Client: The target is a DUF4398 domain-containing protein from Flavobacterium sp.

Target sequence: MYTNKTTIPAEENATATANQEKAAQHFQKAADHHLEAAKFHKSGEMTKAEDNLKKAVEHSKIAMDLQNEDVKLHEKYKK

Starting nanobody: QVQLQESGGGLVQAGGSLRLSCAASGRTSILYYMGWFRQAPGKEREFVAAVDLIDEDTYYADSVKGRFTISRDNAKNTVFLQMNSLKPEDTAVYYCAGATPRATELTPSEFDYWGKGTQVTVSS

Co-folded model of the target and the binder:
Amino acid sequence: MYTNKTTIPAEENATATANQEKAAQHFQKAADHHLEAAKFHKSGEMTKAEDNLKKAVEHSKIAMDLQNEDVKLHEKYKK
Amino acid sequence: QVQLQESGGGLVQAGGSLRLSCAASGRTSILYYMGWFRQAPGKEREFVAAVDLIDEDTYYADSVKGRFTISRDNAKNTVFLQMNSLKPEDTAVYYCAGATPRATELTPSEFDYWGKGTQVTVSS
């Protein structure tokens, strides 16, 4: 739980801000690839569907790693 | 840990072409971007071109658009910079560089891994 005296240092806060923005970009790319995979499943183009699924998974892993850095930062500064 | 090794630099007359190669080794799975920066004498290192390693989107500095092309080989561990219509202003040490997904801009400070550089000299 945060207290009134707890602050995150400016440099770490700037890094967290950038990480959240980058995580959002990767989640968006993952969502776009999921939609393409669904399109290719509907058309029976299974190689293209699988390629898009793989790219979606890669972007999701990156986004979650960036997200987890912010989780760790909040844990570090809570008492 | 990632190691980057450039090759393909040299001396060429204006209007000519060169192709640079960059081989990556080590824990290359941590990279999201690979690309090229250059540094001319007395100037700061500047962005030239990059490719993202998932979607293979390409990015170019305005000064090289239409003349330079970045690409990867099918093995995915080598990146190339095809430099056409070279000008004396392109003379620089060219560095291969790699960045993790934490990079938010294509600037030297956002790239964590660097090659030793290869000299490109374009004579008039």
């Amino acid at each position: 739980m945060y207290t009134n005296k707890t602050t995150i240092p400016a440099e770490e806060n700037a890094t967290a801000t950038a990480n959240q923005e980058k995580a959002a970009q990767h989640f968006q790319k993952a969502a776009d690839h999921h939609l393409e995979a669904a399109k290719f499943h509907k058309s029976g183009e299974m190689t293209k569907a699988e390629d898009n699924l793989k790219k979606a998974v890669e972007h999701s892993k990156i986004a979650m790693d960036l997200q987890n850095e912010d989780v760790k930062l909040h844990e570090k500064y809570k008492k | 840990q990632v190691q980057l090794q450039e090759s393909g630099g040299g001396l060429v007359q204006a209007g000519g072409s060169l192709r640079l190669s960059c081989a990556a080794s080590g824990r290359t799975s941590i990279l999201y971007y690979m690309g090229w920066f250059r540094q001319a004498p007395g100037k700061e290192r500047e962005f030239v071109a990059a490719v993202d390693l998932i979607d293979e989107d390409t990015y170019y500095a305005d000064s090289v658009k239409g003349r330079f092309t970045i690409s990867r080989d099918n093995a995915k561990n080598t990146v190339f910079l095809q430099m056409n219509s070279l000008k004396p202003e392109d003379t620089a040490v060219y560095y291969c560089a790699g960045a993790t997904p934490r990079a938010t801009e294509l600037t030297p400070s956002e790239f964590d891994y660097w090659g030793k550089g290869t000299q490109v000299t374009v004579s008039s």

Consultant: All structures and binding effects discussed here are predicted by computer, not measured in a laboratory.

Client: Numbering each chain sequentially, what does Y33D/P101R/R102S do to the nanobody?

Consultant: It is predicted to weaken binding greatly. In the starting design, Y33 in CDR1 hydrogen-bonds to target K22, while in CDR3, P101 rests against target I62 and R102 forms a salt bridge with target E69. Serine cannot replace that charge pairing. The variant has no reliable pose, so its contacts are unknown, and the starting design remains the parent.

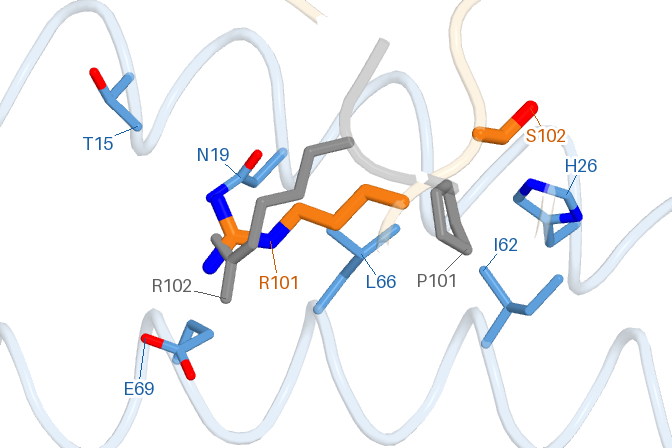
P101R/R102S near target I62, L66 and E69, with old side chains in gray, new ones in orange and target residues in blue. These views use one predicted model apiece and draw its polar contacts as dashes; some don't hold up in repeat predictions, and the text doesn't count them.

Client: What about E56D/P101R/R102S?

Consultant: This also ranks far lower. E56 in CDR2 has no lasting contact to lose, and Y33 is intact, yet no dependable pose emerges. Suspicion falls on the two CDR3 edits shared with the previous round, though I cannot separate them.

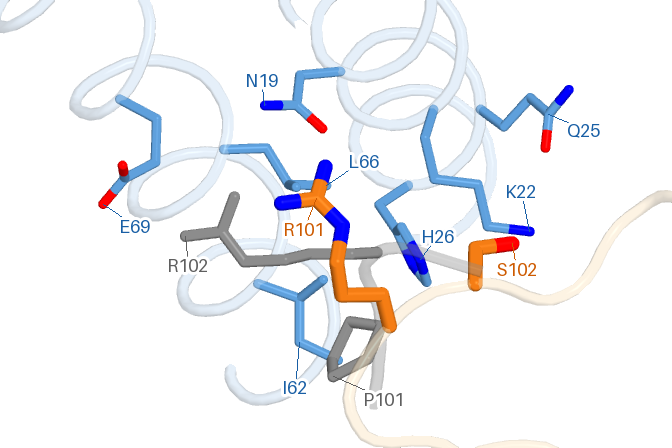
P101R/R102S overlaid on the parent's pose, near target H26, I62 and E69.

Client: And Y32K alone?

Consultant: The prediction is much worse binding. Y32 in CDR1 lies against target H26 and hydrogen-bonds to target K29. With lysine, the binder has no convincing placement. I infer that a positive charge is unwelcome so near the target's K22 and K29.

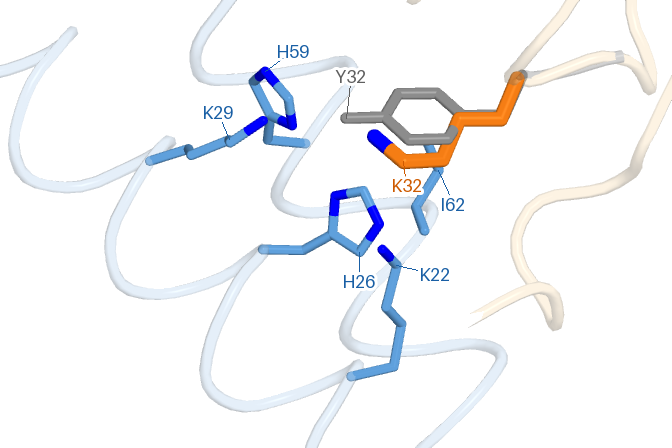
Y32K overlaid on the parent's pose, near target K22, H26 and K29.

Client: How does Y32W/D55Y/R102I fare?

Consultant: It is predicted to diminish binding sharply. Binder D55 in CDR2 forms a salt bridge with target K29 and hydrogen-bonds to target H33 and H59. Tyrosine removes that charge, isoleucine cannot pair with target E69, and tryptophan adds bulk beside target H26. Without a trustworthy pose, any of the three could be responsible.

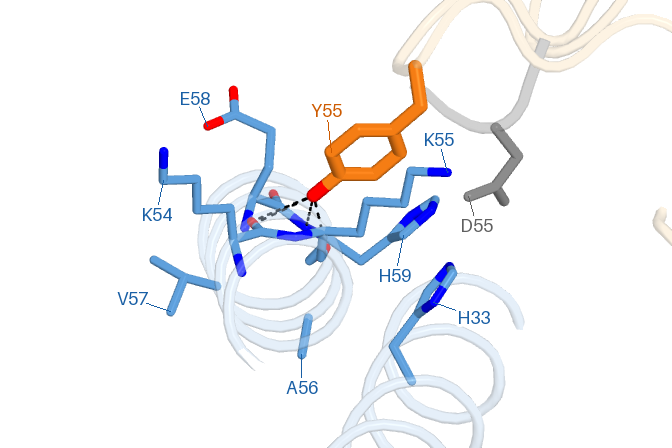
D55Y with target H33, K55, E58 and H59.

Client: What happens with Y33N/I54L/D55F?

Consultant: It ranks about level with the parent, which stays. The binder shifts position. I54 in CDR2 lies across target K55, E58 and H59, whereas L54 keeps only E58. F55 trades the aspartate's polar bonds for packing against target K54, K55 and E58. N33 loses the bond to target K22, as does the binder's A103 backbone, and Y32 lets go of target H26 and K29.

New links appear to compensate: binder D57 pairs with target K55, the P101 backbone bonds to target H26, and R102 bonds to target N19. A similar rank can hide quite a different interface.

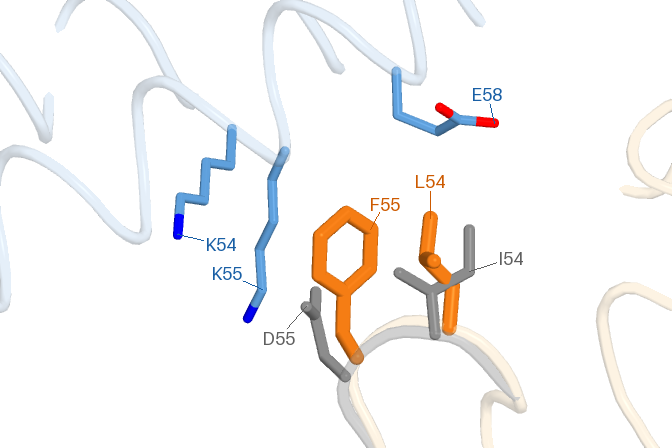
I54L/D55F beside target K54, K55 and E58, with the old binder overlaid on the new pose.

Client: Does I54P/D55Y/P101I change things?

Consultant: It is predicted to bind far worse. Proline at 54 restricts the CDR2 backbone, tyrosine replaces the acid that bonds to target K29, H33 and H59, and isoleucine frees the CDR3 backbone while adding bulk beside target I62. No pose is credible enough to show which matters.

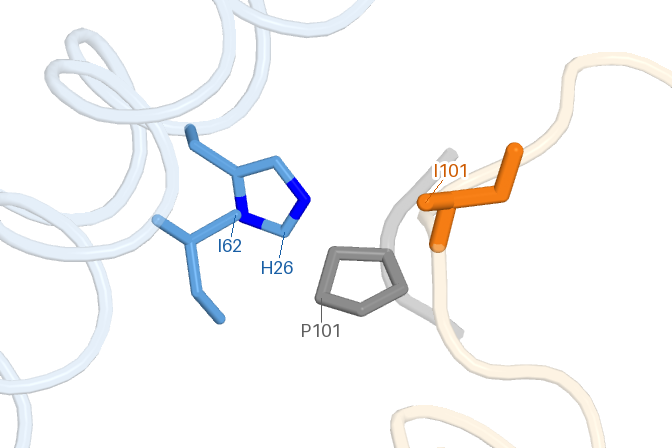
P101I overlaid on the parent's pose, near target H26 and I62.

Client: How about Y32F/D52P/A103S?

Consultant: That ranks far below the parent, with no settled pose. Phenylalanine lacks the hydroxyl that Y32 can offer target K29. Binder D52 only grazes that lysine, but proline could distort CDR2. A103 bonds to target K22 through its backbone, which serine could also do, so the contacts suggest no clear cost for that edit.

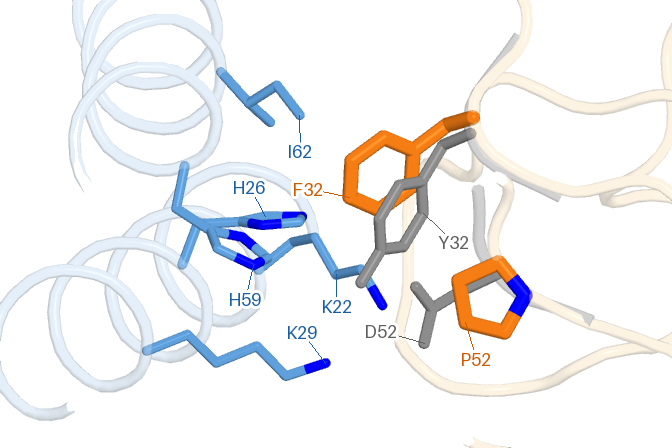
Y32F/D52P overlaid on the parent's pose, near target H26, K29 and H59.

Client: What does D55E/D57E/R102M give?

Consultant: It is predicted to strengthen binding, and it becomes the parent. Binder E55 keeps the hydrogen bonds to target H33 and H59 and now also rests on H59, although the salt bridge to target K29 goes. E57 loses the faint touch that D57 had with K29. M102 gives up the salt bridge to target E69 and settles against target A18, K22 and L66, while Y32 gains packing on target H59 and I62.

A flexible, nonpolar methionine plausibly suits alanine, leucine and the hydrocarbon stem of lysine. No edit is isolated, but the set shows that neither lost salt bridge is indispensable.

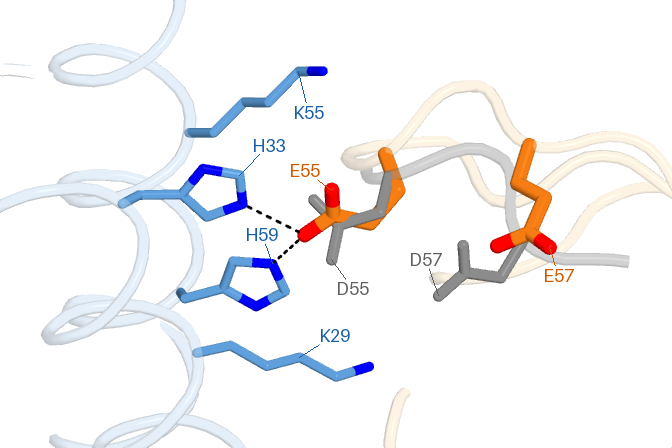
D55E/D57E with target K29, H33, K55 and H59.

Client: From that parent, what about Y32N/E55D/P101F?

Consultant: Predicted binding weakens severely, and no reliable pose remains. Asparagine replaces the ring that touches target H26, H59 and I62, and phenylalanine puts a large ring where P101 meets I62. Aspartate at 55 bonds to the target's histidines in the starting design, so I suspect it least.

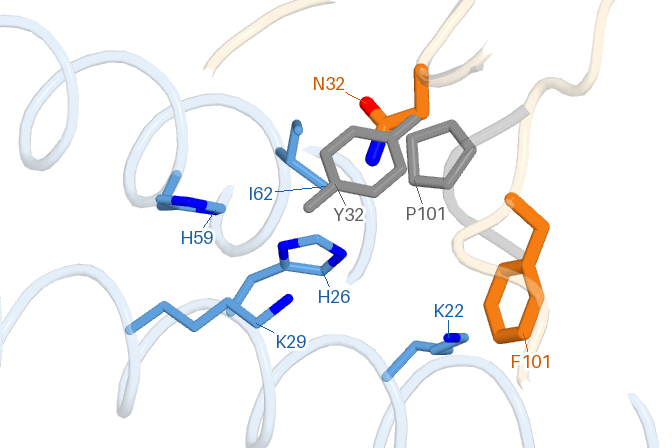
Y32N/P101F overlaid on the parent's pose, near target H26, H59 and I62.

Client: And I54E/P101V/T104Q?

Consultant: The rank drops a long way. Glutamate at 54 would bring a negative charge next to target E58, where isoleucine supplies nonpolar packing. Valine alters the CDR3 residue facing target I62, while binder T104 merely brushes target K22. Repulsion is one possibility, but there is no firm pose to support it.

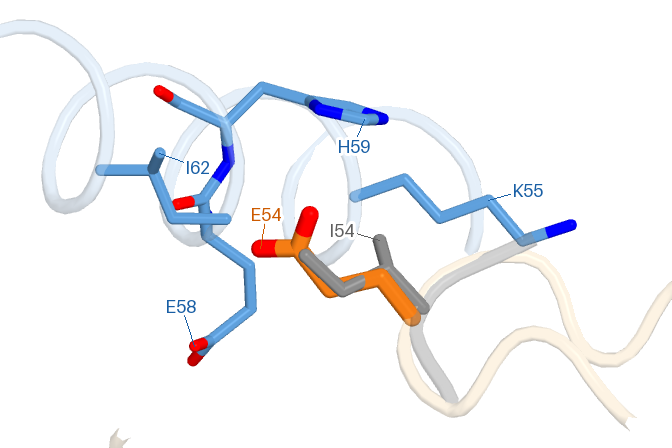
I54E overlaid on the parent's pose, near target K55, E58 and H59.

Client: What is the outcome for E55G/P101R/E110N?

Consultant: It is predicted to diminish binding greatly. Glycine removes the side chain that bonds to target H33 and H59, and arginine brings bulk and charge toward target I62. Binder E110 in CDR3 has no persistent contact. As in both earlier rounds containing P101R, the binder finds no convincing placement, though that edit always has company.

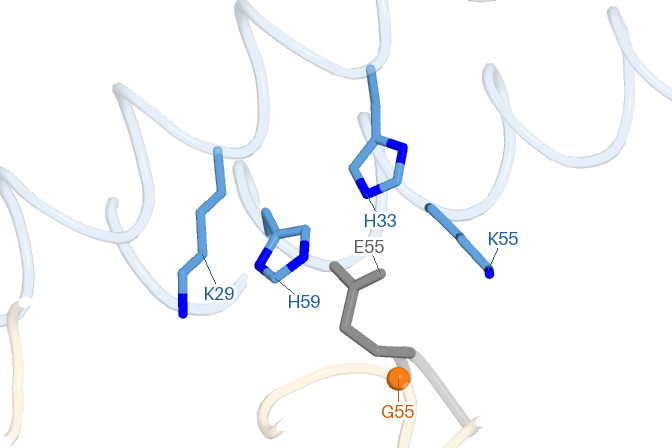
E55G with target K29, H33 and H59.

Client: How does I54W/E55S/A103H compare?

Consultant: It ranks much lower, and its pose is unresolved. Tryptophan may be too large for the spot I54 fills against target K55, E58 and H59. Serine probably falls short of the target histidines that E55 reaches, and histidine at 103 may crowd the backbone's approach to target K22.

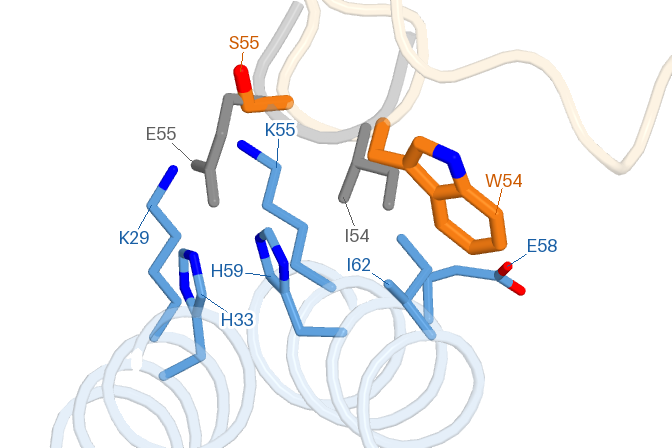
I54W/E55S overlaid on the parent's pose, near target H33, E58 and H59.

Client: What about Y32I/I54F/P101L?

Consultant: Binding is predicted to be much worse. These edits reshape three side chains that pack around target H59 and I62, and no dependable pose results. All the replacements are hydrophobic, so nonpolar character alone seems insufficient. Shape probably matters too.

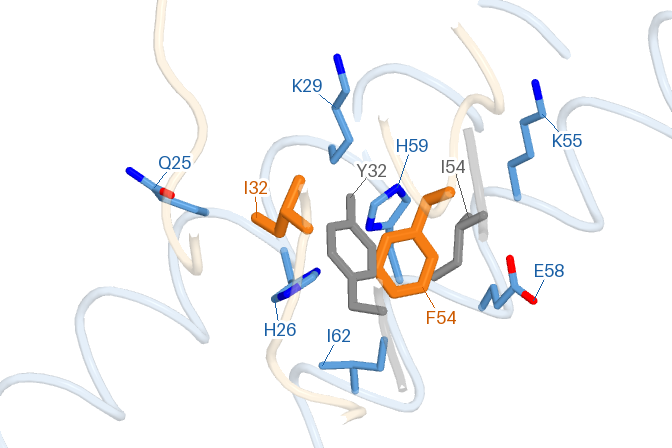
Y32I/I54F with target H26, E58, H59 and I62.

Client: And I54K by itself?

Consultant: That one edit is predicted to weaken binding drastically. Lysine might in principle pair with target E58, but it would also sit near target K55, and the variant has no credible pose. I infer that this site prefers compact, nonpolar packing on the sides of those charged residues. That also fits leucine being tolerated earlier, albeit with other edits and a shifted pose.

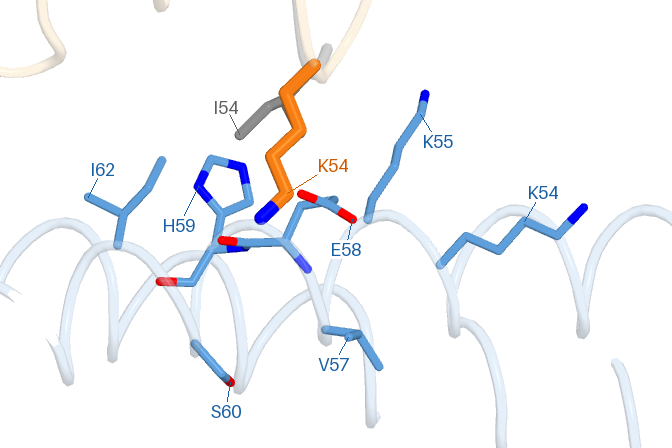
I54K overlaid on the parent's pose, near target K55, E58 and H59.

Client: What does I30M do?

Consultant: The rank is essentially unchanged, so the edit is not kept. Neither isoleucine nor methionine at this CDR1 position makes steady contact with the target in this pose, which probably explains the indifference.

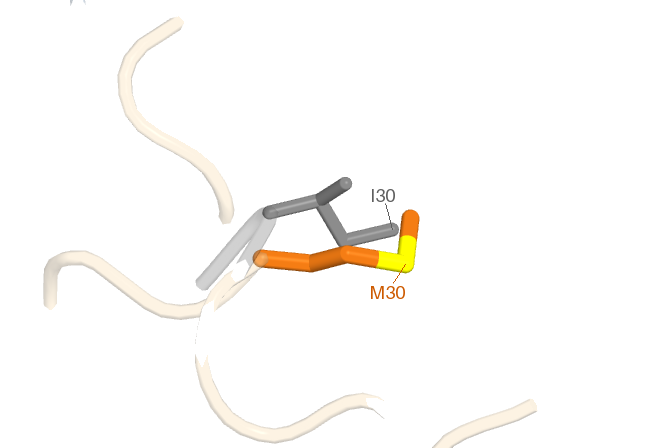
I30M, with no target residue close enough to be drawn.

Client: How does Y32F/I54D/P101L do?

Consultant: It falls far below the parent in rank, without a reliable pose. Phenylalanine keeps the ring at 32, but aspartate puts a charge beside target E58, and leucine enlarges the residue facing target I62. The result agrees with a nonpolar preference at 54, though it does not isolate that edit.

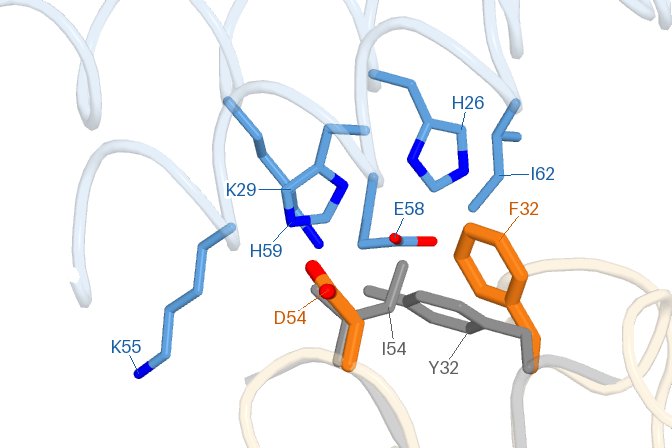
Y32F/I54D overlaid on the parent's pose, near target H26, E58 and I62.

Client: What happens with I30M/L31T/P101G?

Consultant: This set is predicted to boost binding and becomes the parent. The pose shifts, bringing CDR1 onto the target. M30 now packs against target D65 and L66, and T31 lightly touches target I62, where neither old residue had steady contact. Binder S29 bonds to target D65, and binder R27 pairs with target E69, though it also approaches the like-charged target K72. G101 leaves I62 and just skims target K22 and H26, while M102 leaves target A18, K22 and L66.

I30M alone changes little, so the gain appears to need at least one of the other edits. Glycine may give CDR3 room to resettle, which would fit the poor showing of every variant with a larger residue at 101.

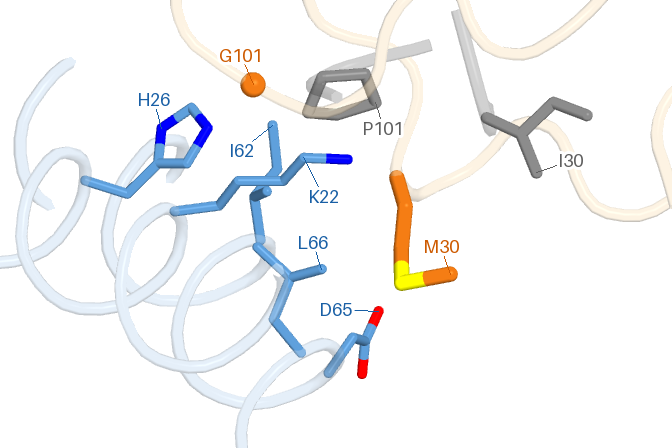
I30M/P101G with target K22, H26, I62, D65 and L66.

Client: From there, what about E55S/M102V/D112L?

Consultant: It is predicted to bind far worse. In this parent, binder E55 bonds to target H33 and H59 and forms a salt bridge with target K55. M102 lies along target Q25, H26 and K29, and D112 in CDR3 pairs with target K22. The edits remove two acids facing lysines and shorten the methionine. Any of these could contribute, and no trustworthy pose is available to decide.

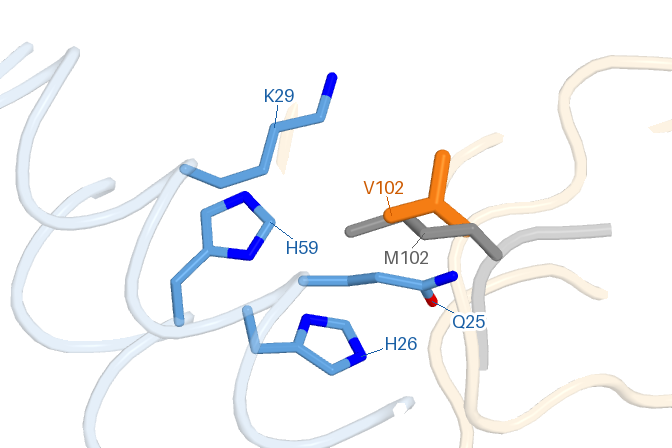
M102V with target Q25, H26, K29 and H59.

Client: And Y32P?

Consultant: It ranks higher and is carried forward. Y32 touches target H26, H59 and I62, whereas proline keeps only I62. Binder T100 gains packing on target L66, and the M102 backbone bonds to target Q25. R27 moves clear of target K72, although the bond from S29 to target D65 and the salt bridge from E55 to target K55 are lost.

This edit stands alone, so it earns the credit, and an aromatic ring is evidently unnecessary in this parent. Proline may stiffen CDR1 in a helpful shape without bringing the charge that lysine does.

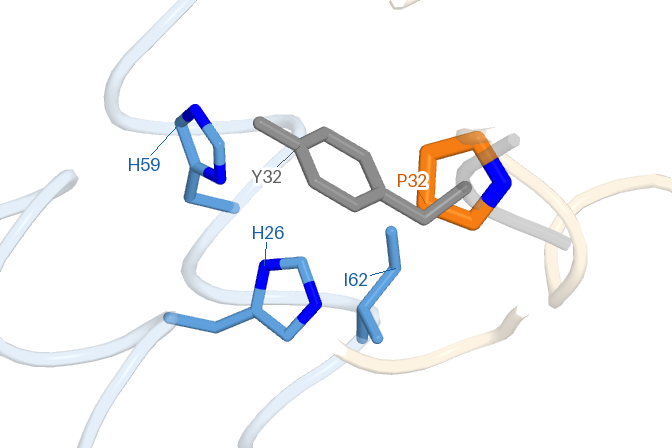
Y32P with target H26, H59 and I62.

Client: Which design is best overall?

Consultant: The one carrying I30M/L31T/Y32P/D55E/D57E/P101G/R102M. It ranks far higher than the start, though confidence in its predicted interface is only moderate.

Final sequence: QVQLQESGGGLVQAGGSLRLSCAASGRTSMTPYMGWFRQAPGKEREFVAAVDLIEEETYYADSVKGRFTISRDNAKNTVFLQMNSLKPEDTAVYYCAGATGMATELTPSEFDYWGKGTQVTVSS

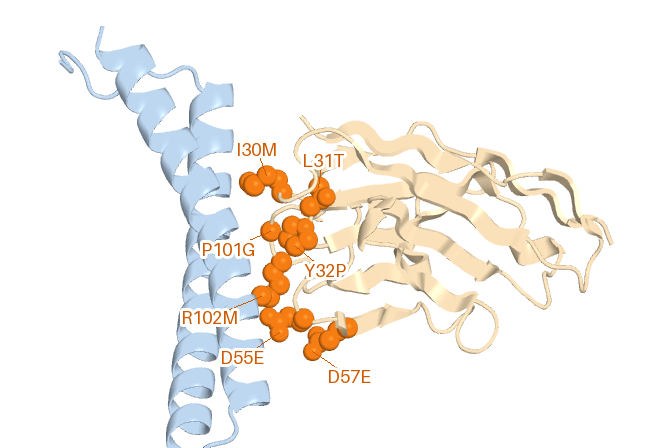
The final complex, with the target in pale blue, the binder in pale orange and side chains that differ from the start as orange spheres.

Client: So what does this target want from a binder?

Consultant: The predictions favor nonpolar packing on its helices, bordered by polar partners. In CDR1, binder M30 covers target I62, D65 and L66, the small, rigid P32 meets I62, and the Y33 ring rests on target H26. R27 supplies a positive charge for target D65 and E69.

In CDR2, they favor a compact aliphatic residue at 54 against target K55, E58 and H59, and an acid at 55 to hydrogen-bond to target H33 and H59. In CDR3, T100 packs on target L66 and M102 on target K29, with their backbones bonding to target H26 and Q25 respectively. Glycine lies between them, and the acidic D112 pairs with target K22.

The clearest thing to avoid is lysine at binder position 32 or 54, since each alone is predicted to weaken binding greatly. Large residues at 101, acids or aromatics at 54, and very short side chains at 55 are also disfavored, though that evidence comes only from combined edits.